# A nanobody against ferrous iron transport protein A

The target is ferrous iron transport protein A from Betaproteobacteria: MKSPAHLQTNPSLPTQPVFPLSMASEGARVRVVSFVNGGAFNRRLTEIGINIGAELIVRQCQCGGMVLMRGNARIAIGFGMAHKIAVSPVEP

The starting binder is a 124-residue nanobody: QVQLVESGGGLVQAGGSLRLSCAASRRTSNITVMAWFRQAPGKEREFVAKIEWKDGSTTYGDSVKGRFTISRDKGKNTVYLQMDSLKPEDTAVYYCAALDKEIIGGRLRYELYWGQGTQVTVSS

The predicted pose of the binder on its target:
């Protein structure tokens, strides 16, 4: 943000700056803000430890997906799912 | 402000190729990642590919790996998407995205920029 970034095209997401988890670099610390899809997607992610408010560290980006850390737990997630998880950065 | 301008879309027959470009139109800042997403009519936006700006590492969505290649020209702040072996299911509006990072007032701040999109149509 070099200039006042007042407008993204009508963001429906609750927090700025917010971006898809799939765009996070290795080593990034992020917090889950929302999911693009509802219902069953949210439930599946919560079951594996990715819930709204969770803090994640991107351990590795690799072909087809990402490896995340939540605390000491490693979570593997495909980019199809990662794209649908909206995150915001967390300062270290 | 950063503006992203996509180009290179069009109509192509199945099996054909296209190359998309996305240029940042203003002065560069601390771009960390540039990426391509796509959205077909009636579907949700899908991750296609990303490239880490610093070291050039690439990552692809499952549906395009092996057929698409993302690359960058740091000097021109431009990302490219080479799309080979195109299929009708690749038909979509393709959007460029850039994630910019800077520290303002001692705080880490990200900015997400989206292009307006370029239409790719693959006919059978």
């Amino acid at each position: 943000m070099k200039s006042p970034a007042h407008l993204q095209t009508n963001p429906s997401l609750p927090t700025q700056p917010v971006f898809p988890l799939s765009m996070a670099s290795e080593g990034a610390r992020v917090r889950v803000v929302s999911f693009v899809n509802g219902g069953a997607f949210n439930r599946r992610l919560t079951e594996i430890g990715i819930n709204i408010g969770a803090e994640l560290i991107v351990r590795q980006c690799q072909c087809g997906g990402m490896v995340l850390m939540r605390g000491n737990a490693r979570i593997a997630i495909g980019f199809g799912m990662a794209h649908k998880i909206a995150v915001s950065p967390v300062e270290p | 402000q950063v503006q992203l301008v996509e180009s290179g879309g069009g109509l192509v027959q199945a099996g054909g190729s296209l190359r998309l470009s996305c240029a940042a139109s203003r002065r560069t800042s601390n771009i960390t990642v540039m990426a391509w997403f796509r959205q077909a009519p009636g579907k949700e936006r899908e991750f296609v590919a990303k490239i880490e700006w610093k070291d050039g590492s690439t990552t692809y969505g499952d549906s395009v790996k092996g057929r698409f290649t993302i690359s960058r020209d740091k000097g021109k702040n431009t990302v490219y998407l080479q799309m080979d072996s195109l299929k009708p299911e690749d038909t979509a509006v393709y959007y460029c995205a850039a994630l910019d990072k800077e520290i303002i007032g001692g705080r880490l701040r990200y900015e997400l920029y989206w292009g307006q999109g370029t239409q790719v149509t693959v006919s059978s």

The site centres on the target's Met23, in a short helix, and the preceding loop through Pro17, Phe19 and Pro20. The nanobody lays CDR3 along that loop and surrounds Met23 with Ala35, Phe37, Ala97 and Leu112. Its CDR2 meets the target's Ser22, Ala24, Ser25 and Phe79, while its framework reaches Cys63 and His83. Numbering is sequential along each chain, not by an antibody scheme.

Structures and effects alike are computed from a predicted model of the interface, not measured. Each mutant is made from, and compared with, the baseline, meaning the best design so far.

## CDR3 and the flanks of the site

We begin by changing the binder's threonine 59 to glycine and leucine 99 to lysine, and the mutant ranks about the same. Without a side chain, position 59 almost loses the target's Phe79, but the pose shifts and the binder's Lys50 meets that ring. Lys99 keeps the target's Phe19 and adds Met23, plausibly because its hydrocarbon stem can stand in for leucine. The starting design remains the baseline.

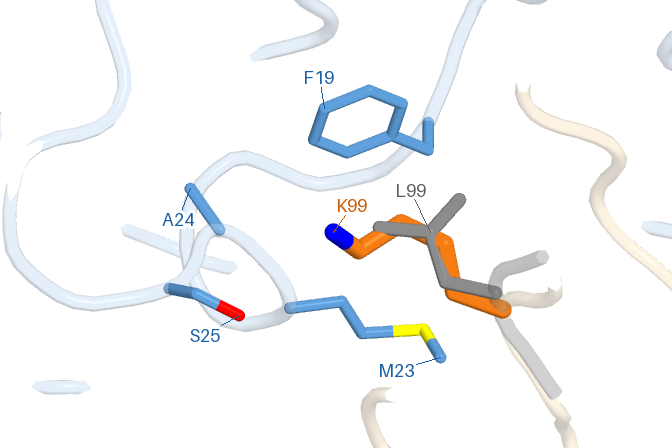
Leucine 99 to lysine near the target's Phe19 and Met23, with the old side chain gray, the new one orange and target residues blue. In every panel, a dashed line is a polar contact in that particular model; a bond that most other predictions lack is treated as absent in the text.

Changing leucine 108 to lysine and tyrosine 110 to lysine, both in CDR3, is expected to make little difference. Position 108 loses its backbone hydrogen bond to the target's Glu91, and position 110 keeps Pro89 but gives up Pro17. Gains elsewhere may compensate, including a backbone bond between the binder's Tyr60 and the target's Gly64. Neither lysine is kept.

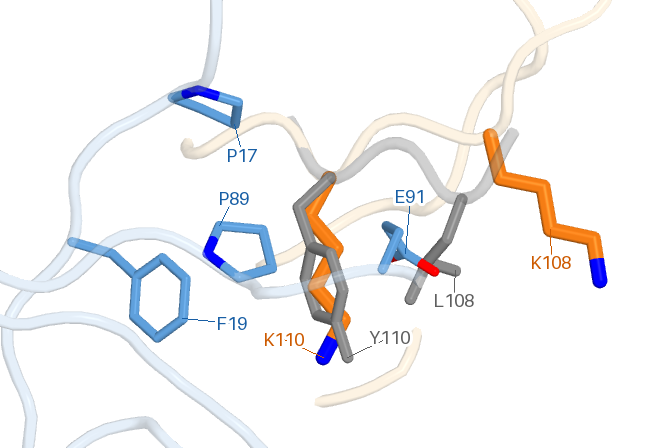
Tyrosine 110 and leucine 108 to lysine, with the target's Pro17, Pro89 and Glu91.

With leucine 108 to valine and leucine 112 to phenylalanine, the nanobody ranks better. Val108 only grazes the target's Glu91, but Phe112 adds Pro20 to the Phe19 and Met23 that leucine touched. The binder's Val33 also settles against Met23, and its Trp114 against Pro20. A flat ring suits this nonpolar patch and is the likelier contributor, though the changes are not separated. Both enter the baseline.

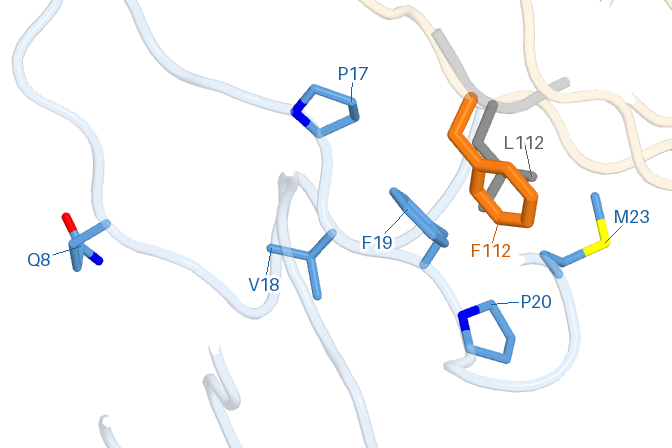
Leucine 112 to phenylalanine among the target's Phe19, Pro20 and Met23.

## The faces around Ser22 and Phe19

Lysine 50 to serine in CDR2, together with arginine 107 to phenylalanine in CDR3, is predicted to diminish binding greatly. The model cannot place this mutant reliably. In the baseline, Lys50 donates hydrogen bonds to the target's backbone at Ser22 and Ala24, whereas Arg107 has no consistent contact. Serine is probably too short to replace the lysine, and the baseline stands.

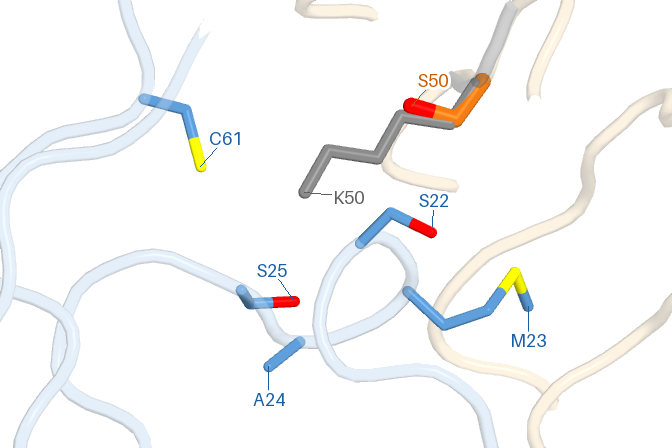
Lysine 50 to serine, laid onto the earlier pose beside the target's Ser22 and Ala24.

The CDR3 mutant with glutamate 111 to tyrosine and phenylalanine 112 to methionine ranks worse and is dropped. Either residue at 111 merely brushes the target's Pro17. In a shifted pose, Met112 touches Pro17, Phe19 and Met23 but loses Pro20, suggesting that a flexible chain fills this patch less well than a ring.

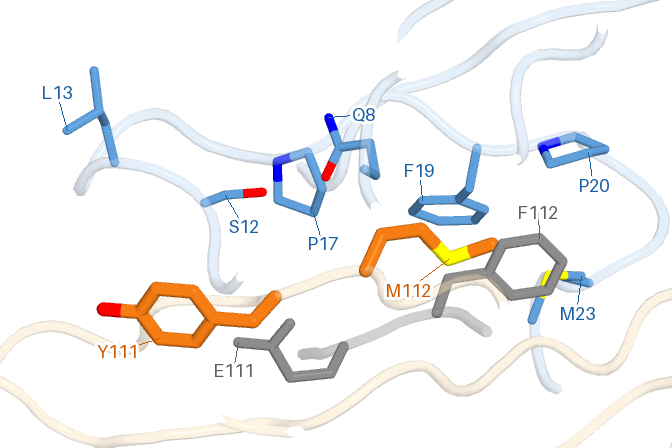
Phenylalanine 112 to methionine and glutamate 111 to tyrosine, with the target's Pro17, Phe19, Pro20 and Met23.

Two CDR2 changes, lysine 50 to asparagine and threonine 59 to aspartate, are expected to hurt badly. No dependable complex emerges. Asparagine may fall short of the target backbone that lysine reaches, and aspartate would put a charge beside the target's Phe79. Neither goes forward.

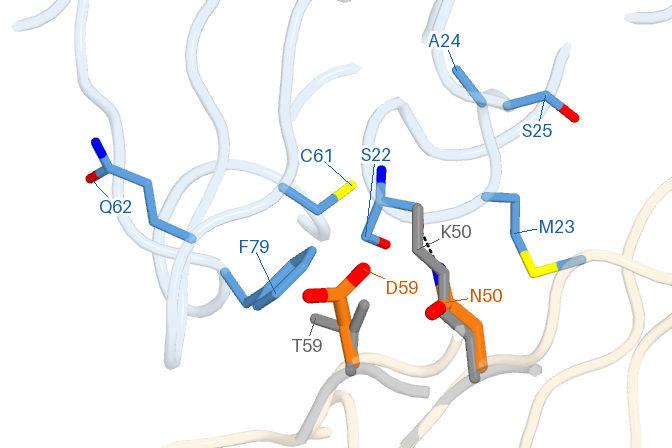
Lysine 50 to asparagine and threonine 59 to aspartate, near the target's Ser22, Ala24 and Phe79.

Pairing lysine 50 to glutamine with leucine 99 to glutamate gives a mutant that ranks far worse and is discarded. Its placement is uncertain, so we can only reason from the baseline. Glutamine removes the positive charge facing the target's backbone carbonyls, while glutamate brings a carboxylate up to the target's nonpolar Phe19.

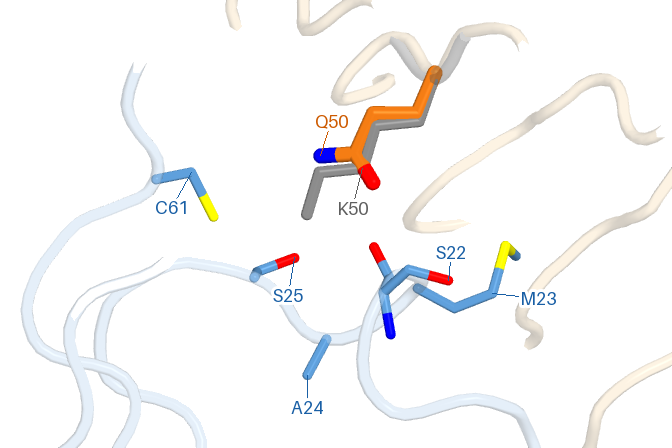
Lysine 50 to glutamine, superimposed on the earlier pose near the target's Ser22 and Ala24.

Lysine 50 to arginine with glutamate 52 to isoleucine leaves predicted binding essentially unchanged. Arginine, also long and cationic, preserves the bonds to the target's Ser22 and Ala24 and leans on Cys61 and Phe79. Ile52 forfeits the hydrogen bond to the target's Ser25, while the binder's Val108 gains a backbone bond to Gln16. Gains and losses may cancel, and the baseline stays.

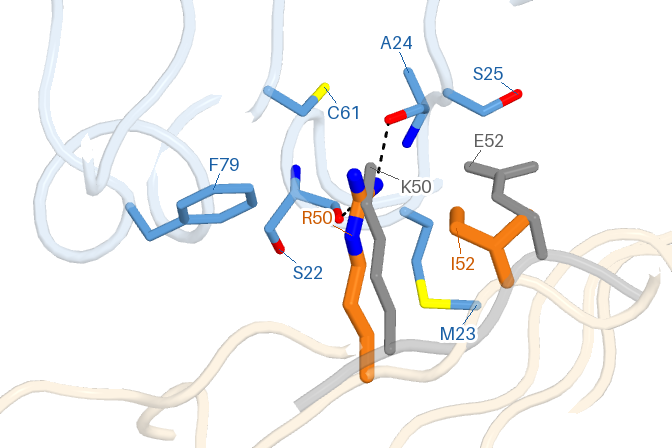
Lysine 50 to arginine and glutamate 52 to isoleucine, with the target's Ser22, Ala24, Ser25, Cys61 and Phe79.

## The surroundings of Met23

Changing leucine 99 to tryptophan and phenylalanine 112 to leucine is expected to hurt severely. The model finds no convincing arrangement. Both positions border the target's Phe19, and since the starting design accommodates Leu112, crowding by tryptophan is the stronger suspect. We keep the baseline.

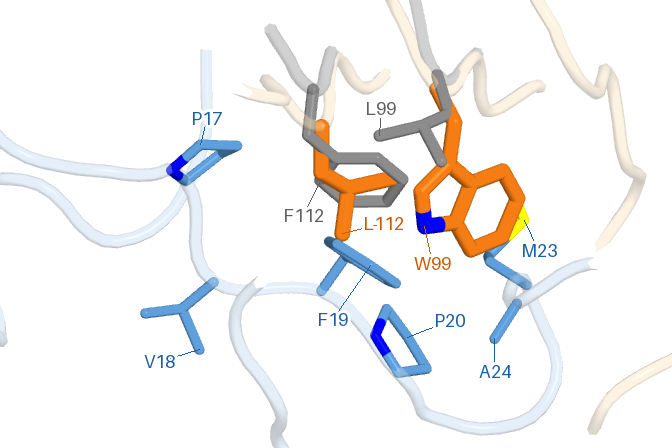
Phenylalanine 112 to leucine and leucine 99 to tryptophan, laid onto the earlier pose around the target's Phe19 and Met23.

A mutant carrying valine 33 to phenylalanine in CDR1 and threonine 59 to valine in CDR2 ranks far worse and is set aside. It has no trustworthy docking position. Val33 already sits against the target's Met23, so a ring may not fit there. Valine at 59 is close to threonine in size, though losing the hydroxyl near the target's Phe79 could also matter.

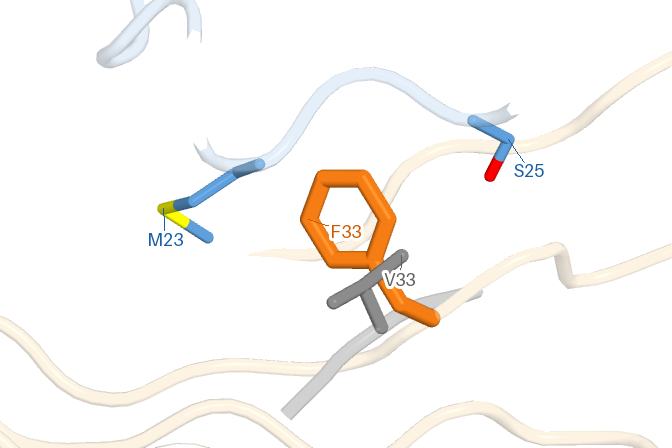
Valine 33 to phenylalanine beside the target's Met23 and Ser25.

Lysine 50 to glutamine, now with glutamate 111 to methionine, is predicted to diminish binding. Gln50 holds the target's Ser22 backbone but lets go of Ala24, and Met111 stays marginal to Pro17. The pose shifts, parting the binder's Phe47 from Ser22, Glu52 from Ser25 and Trp114 from Pro20. This suggests that Lys50 helps position the whole nanobody, and the baseline is retained.

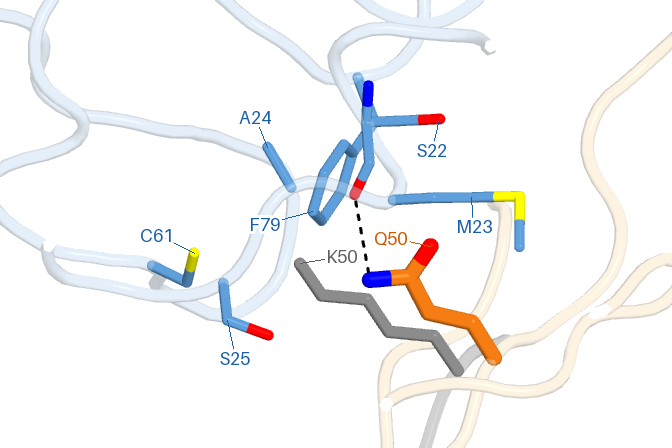
Lysine 50 to glutamine with the target's Ser22, Met23 and Ala24.

Combining leucine 99 to tryptophan with phenylalanine 112 to histidine, we get a mutant that ranks much worse. The complex is again poorly defined. Tryptophan may crowd the target's Phe19, and histidine offers a smaller, more polar ring to Pro20 and Met23. Neither change is adopted.

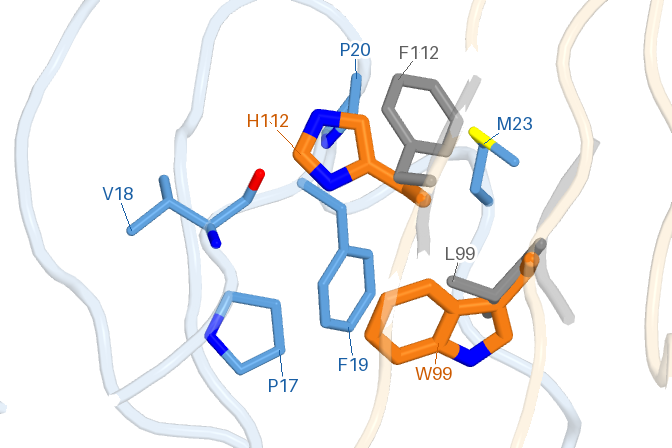
Phenylalanine 112 to histidine and leucine 99 to tryptophan, near the target's Phe19, Pro20 and Met23.

## CDR1 and the rim at Ser25

Together, threonine 32 to aspartate, valine 33 to threonine and aspartate 55 to arginine are predicted to boost binding. Position 32, previously without a stable contact, now hydrogen bonds to the target's Ser25, and the binder's Glu52 switches its bond from Ser25 to the Glu26 backbone. Thr33, shaped like valine, stays on Met23, while position 55 remains unengaged. The binder's Lys50 also gains the target's Cys61, and Tyr60 bonds backbone to backbone with Gly64. The rearranged polar rim may explain the benefit, but no change is isolated. All three join the baseline.

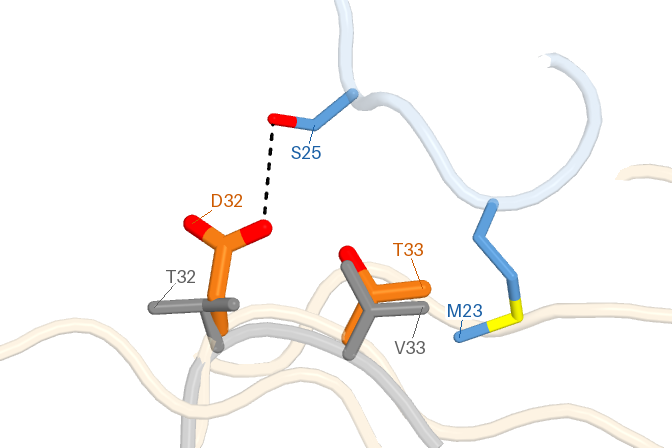
Valine 33 to threonine and threonine 32 to aspartate, with the target's Met23 and Ser25.

Threonine 33 to tyrosine with leucine 99 to glutamine is expected to hurt greatly, and the mutant is not kept. The model cannot settle on a pose. As with phenylalanine, a ring at 33 probably crowds the target's Met23, and glutamine may be a poor partner for Phe19.

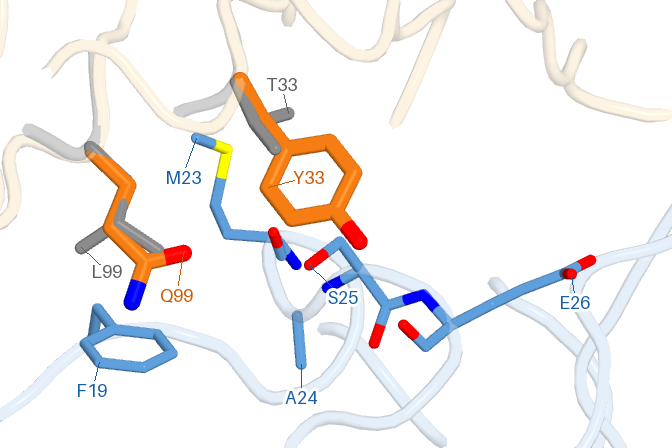
Threonine 33 to tyrosine and leucine 99 to glutamine, placed on the earlier pose by the target's Phe19 and Met23.

Changing aspartate 32 to glutamate, alanine 97 to isoleucine and phenylalanine 112 to tyrosine yields a mutant that ranks far worse. Glu32 loses the hydrogen bond to the target's Ser25. Ile97 still touches Met23, but Tyr112 leaves Pro17 and Met23 and picks up Leu7. The pose shifts, breaking bonds from the binder's Glu44 to Asn37 and from its Tyr110 to Gln16. Added bulk around Met23 is a plausible cause, and the baseline holds.

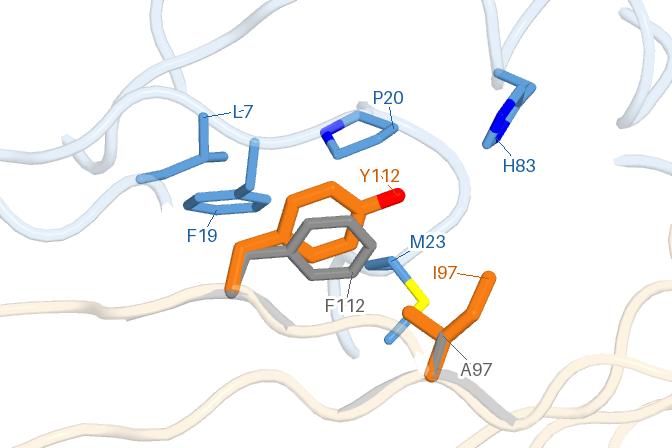
Phenylalanine 112 to tyrosine and alanine 97 to isoleucine near the target's Leu7, Phe19, Pro20 and Met23, with the old binder laid onto the new pose.

## CDR3 along the proline-rich loop

Valine 108 to proline plus phenylalanine 112 to isoleucine is predicted to diminish binding sharply. Proline, which has no amide hydrogen and restricts the chain, loses the backbone bond that Val108 now makes to the target's Gln16. Ile112 retains Phe19 but abandons Pro17, Pro20 and Met23, and the binder's Thr33 also slips off Met23. Both changes are dropped.

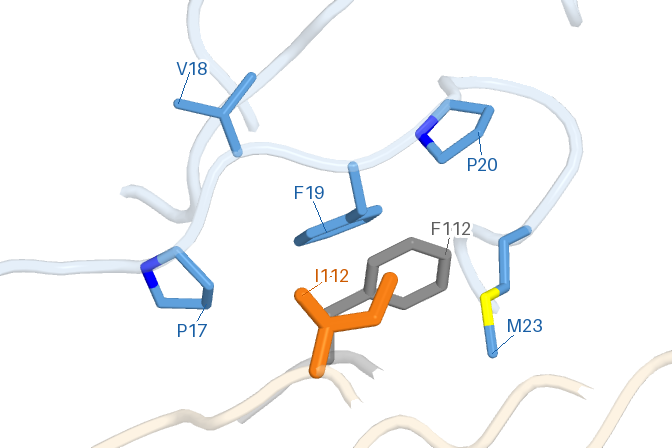
Phenylalanine 112 to isoleucine beside the target's Pro17, Phe19, Pro20 and Met23.

When threonine 59 to isoleucine accompanies phenylalanine 112 to isoleucine, the mutant ranks far worse and is left behind. Ile59 adds the target's Cys61 to Phe79, but the binder's Lys50 loses Cys61, and its Glu52 loses Ser25 and Glu26. Ile112 again reaches only Phe19. That repeated loss suggests a short, branched side chain cannot span the patch.

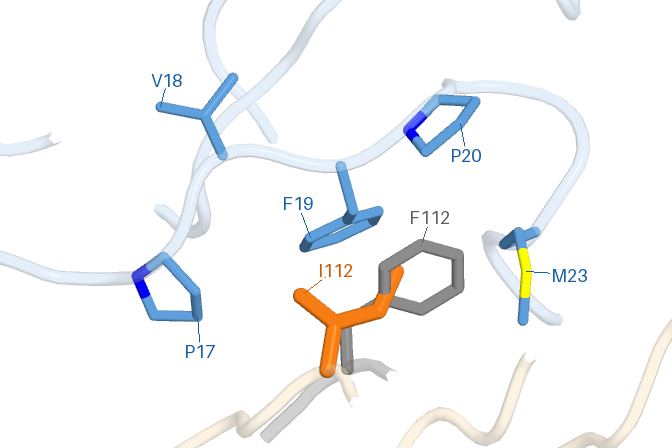
Phenylalanine 112 to isoleucine, with the target's Pro17, Phe19, Pro20 and Met23.

Arginine 109 to glutamine with tyrosine 110 to phenylalanine is expected to help. Where arginine only skims the target's Gln16, glutamine hydrogen bonds to the Thr15 backbone. Phe110 keeps the backbone bond to Gln16 and still rests against Pro17 and Pro89, so the hydroxyl looks dispensable. The new bond may account for the gain, although neither change is tested alone. Both are carried forward.

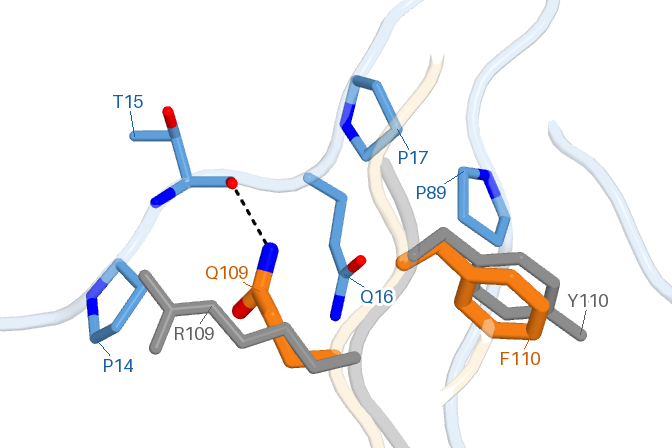
Tyrosine 110 to phenylalanine and arginine 109 to glutamine, with the target's Thr15, Gln16, Pro17 and Pro89.

## What the target wants

That mutant is the best overall, ranking far better than the start, with a confidently predicted interface. It carries Asp32, Thr33, Arg55, Val108, Gln109, Phe110 and Phe112: QVQLVESGGGLVQAGGSLRLSCAASRRTSNIDTMAWFRQAPGKEREFVAKIEWKRGSTTYGDSVKGRFTISRDKGKNTVYLQMDSLKPEDTAVYYCAALDKEIIGGRVQFEFYWGQGTQVTVSS

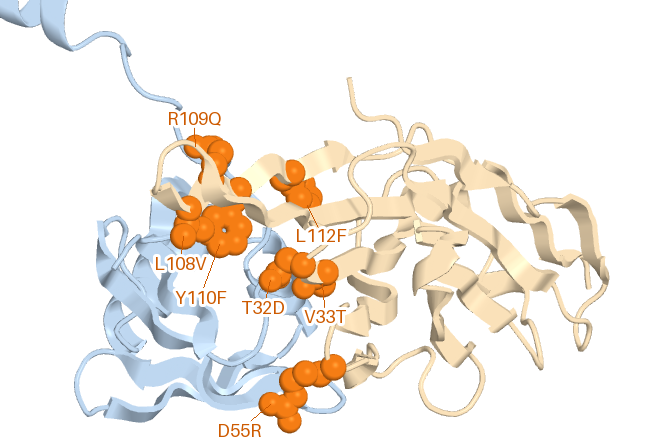
The whole final complex, with the target pale blue, the binder pale orange and side chains that differ from the start as orange spheres.

The predictions favor a close nonpolar fit around the target's Phe19, Pro20 and Met23. On the binder, that means phenylalanine at 112, supported by Phe37, Leu99 and Trp114, with small residues at 33, 35 and 97. Position 50 appears to need a long, positive hydrogen-bond donor, lysine or arginine, for the target backbone at Ser22 and Ala24.

At the edges, the modelled binder follows the target's Thr15 to Pro17 with backbone bonds from 108 and 110, glutamine at 109 and a ring at 110. Its Glu52 bonds to Glu26, and its framework adds Tyr60 to Gly64, Arg45 to His83 and a salt bridge from Glu44 to Lys84. Asp32 is less certain, since its bond to Ser25 is not evident in the final model.

Because the changes come in combinations, the cautions are inferences. The predictions disfavor shorter, neutral residues at 50, rings at 33, tryptophan, glutamate or glutamine at 99, and replacing the phenylalanine at 112, particularly with isoleucine.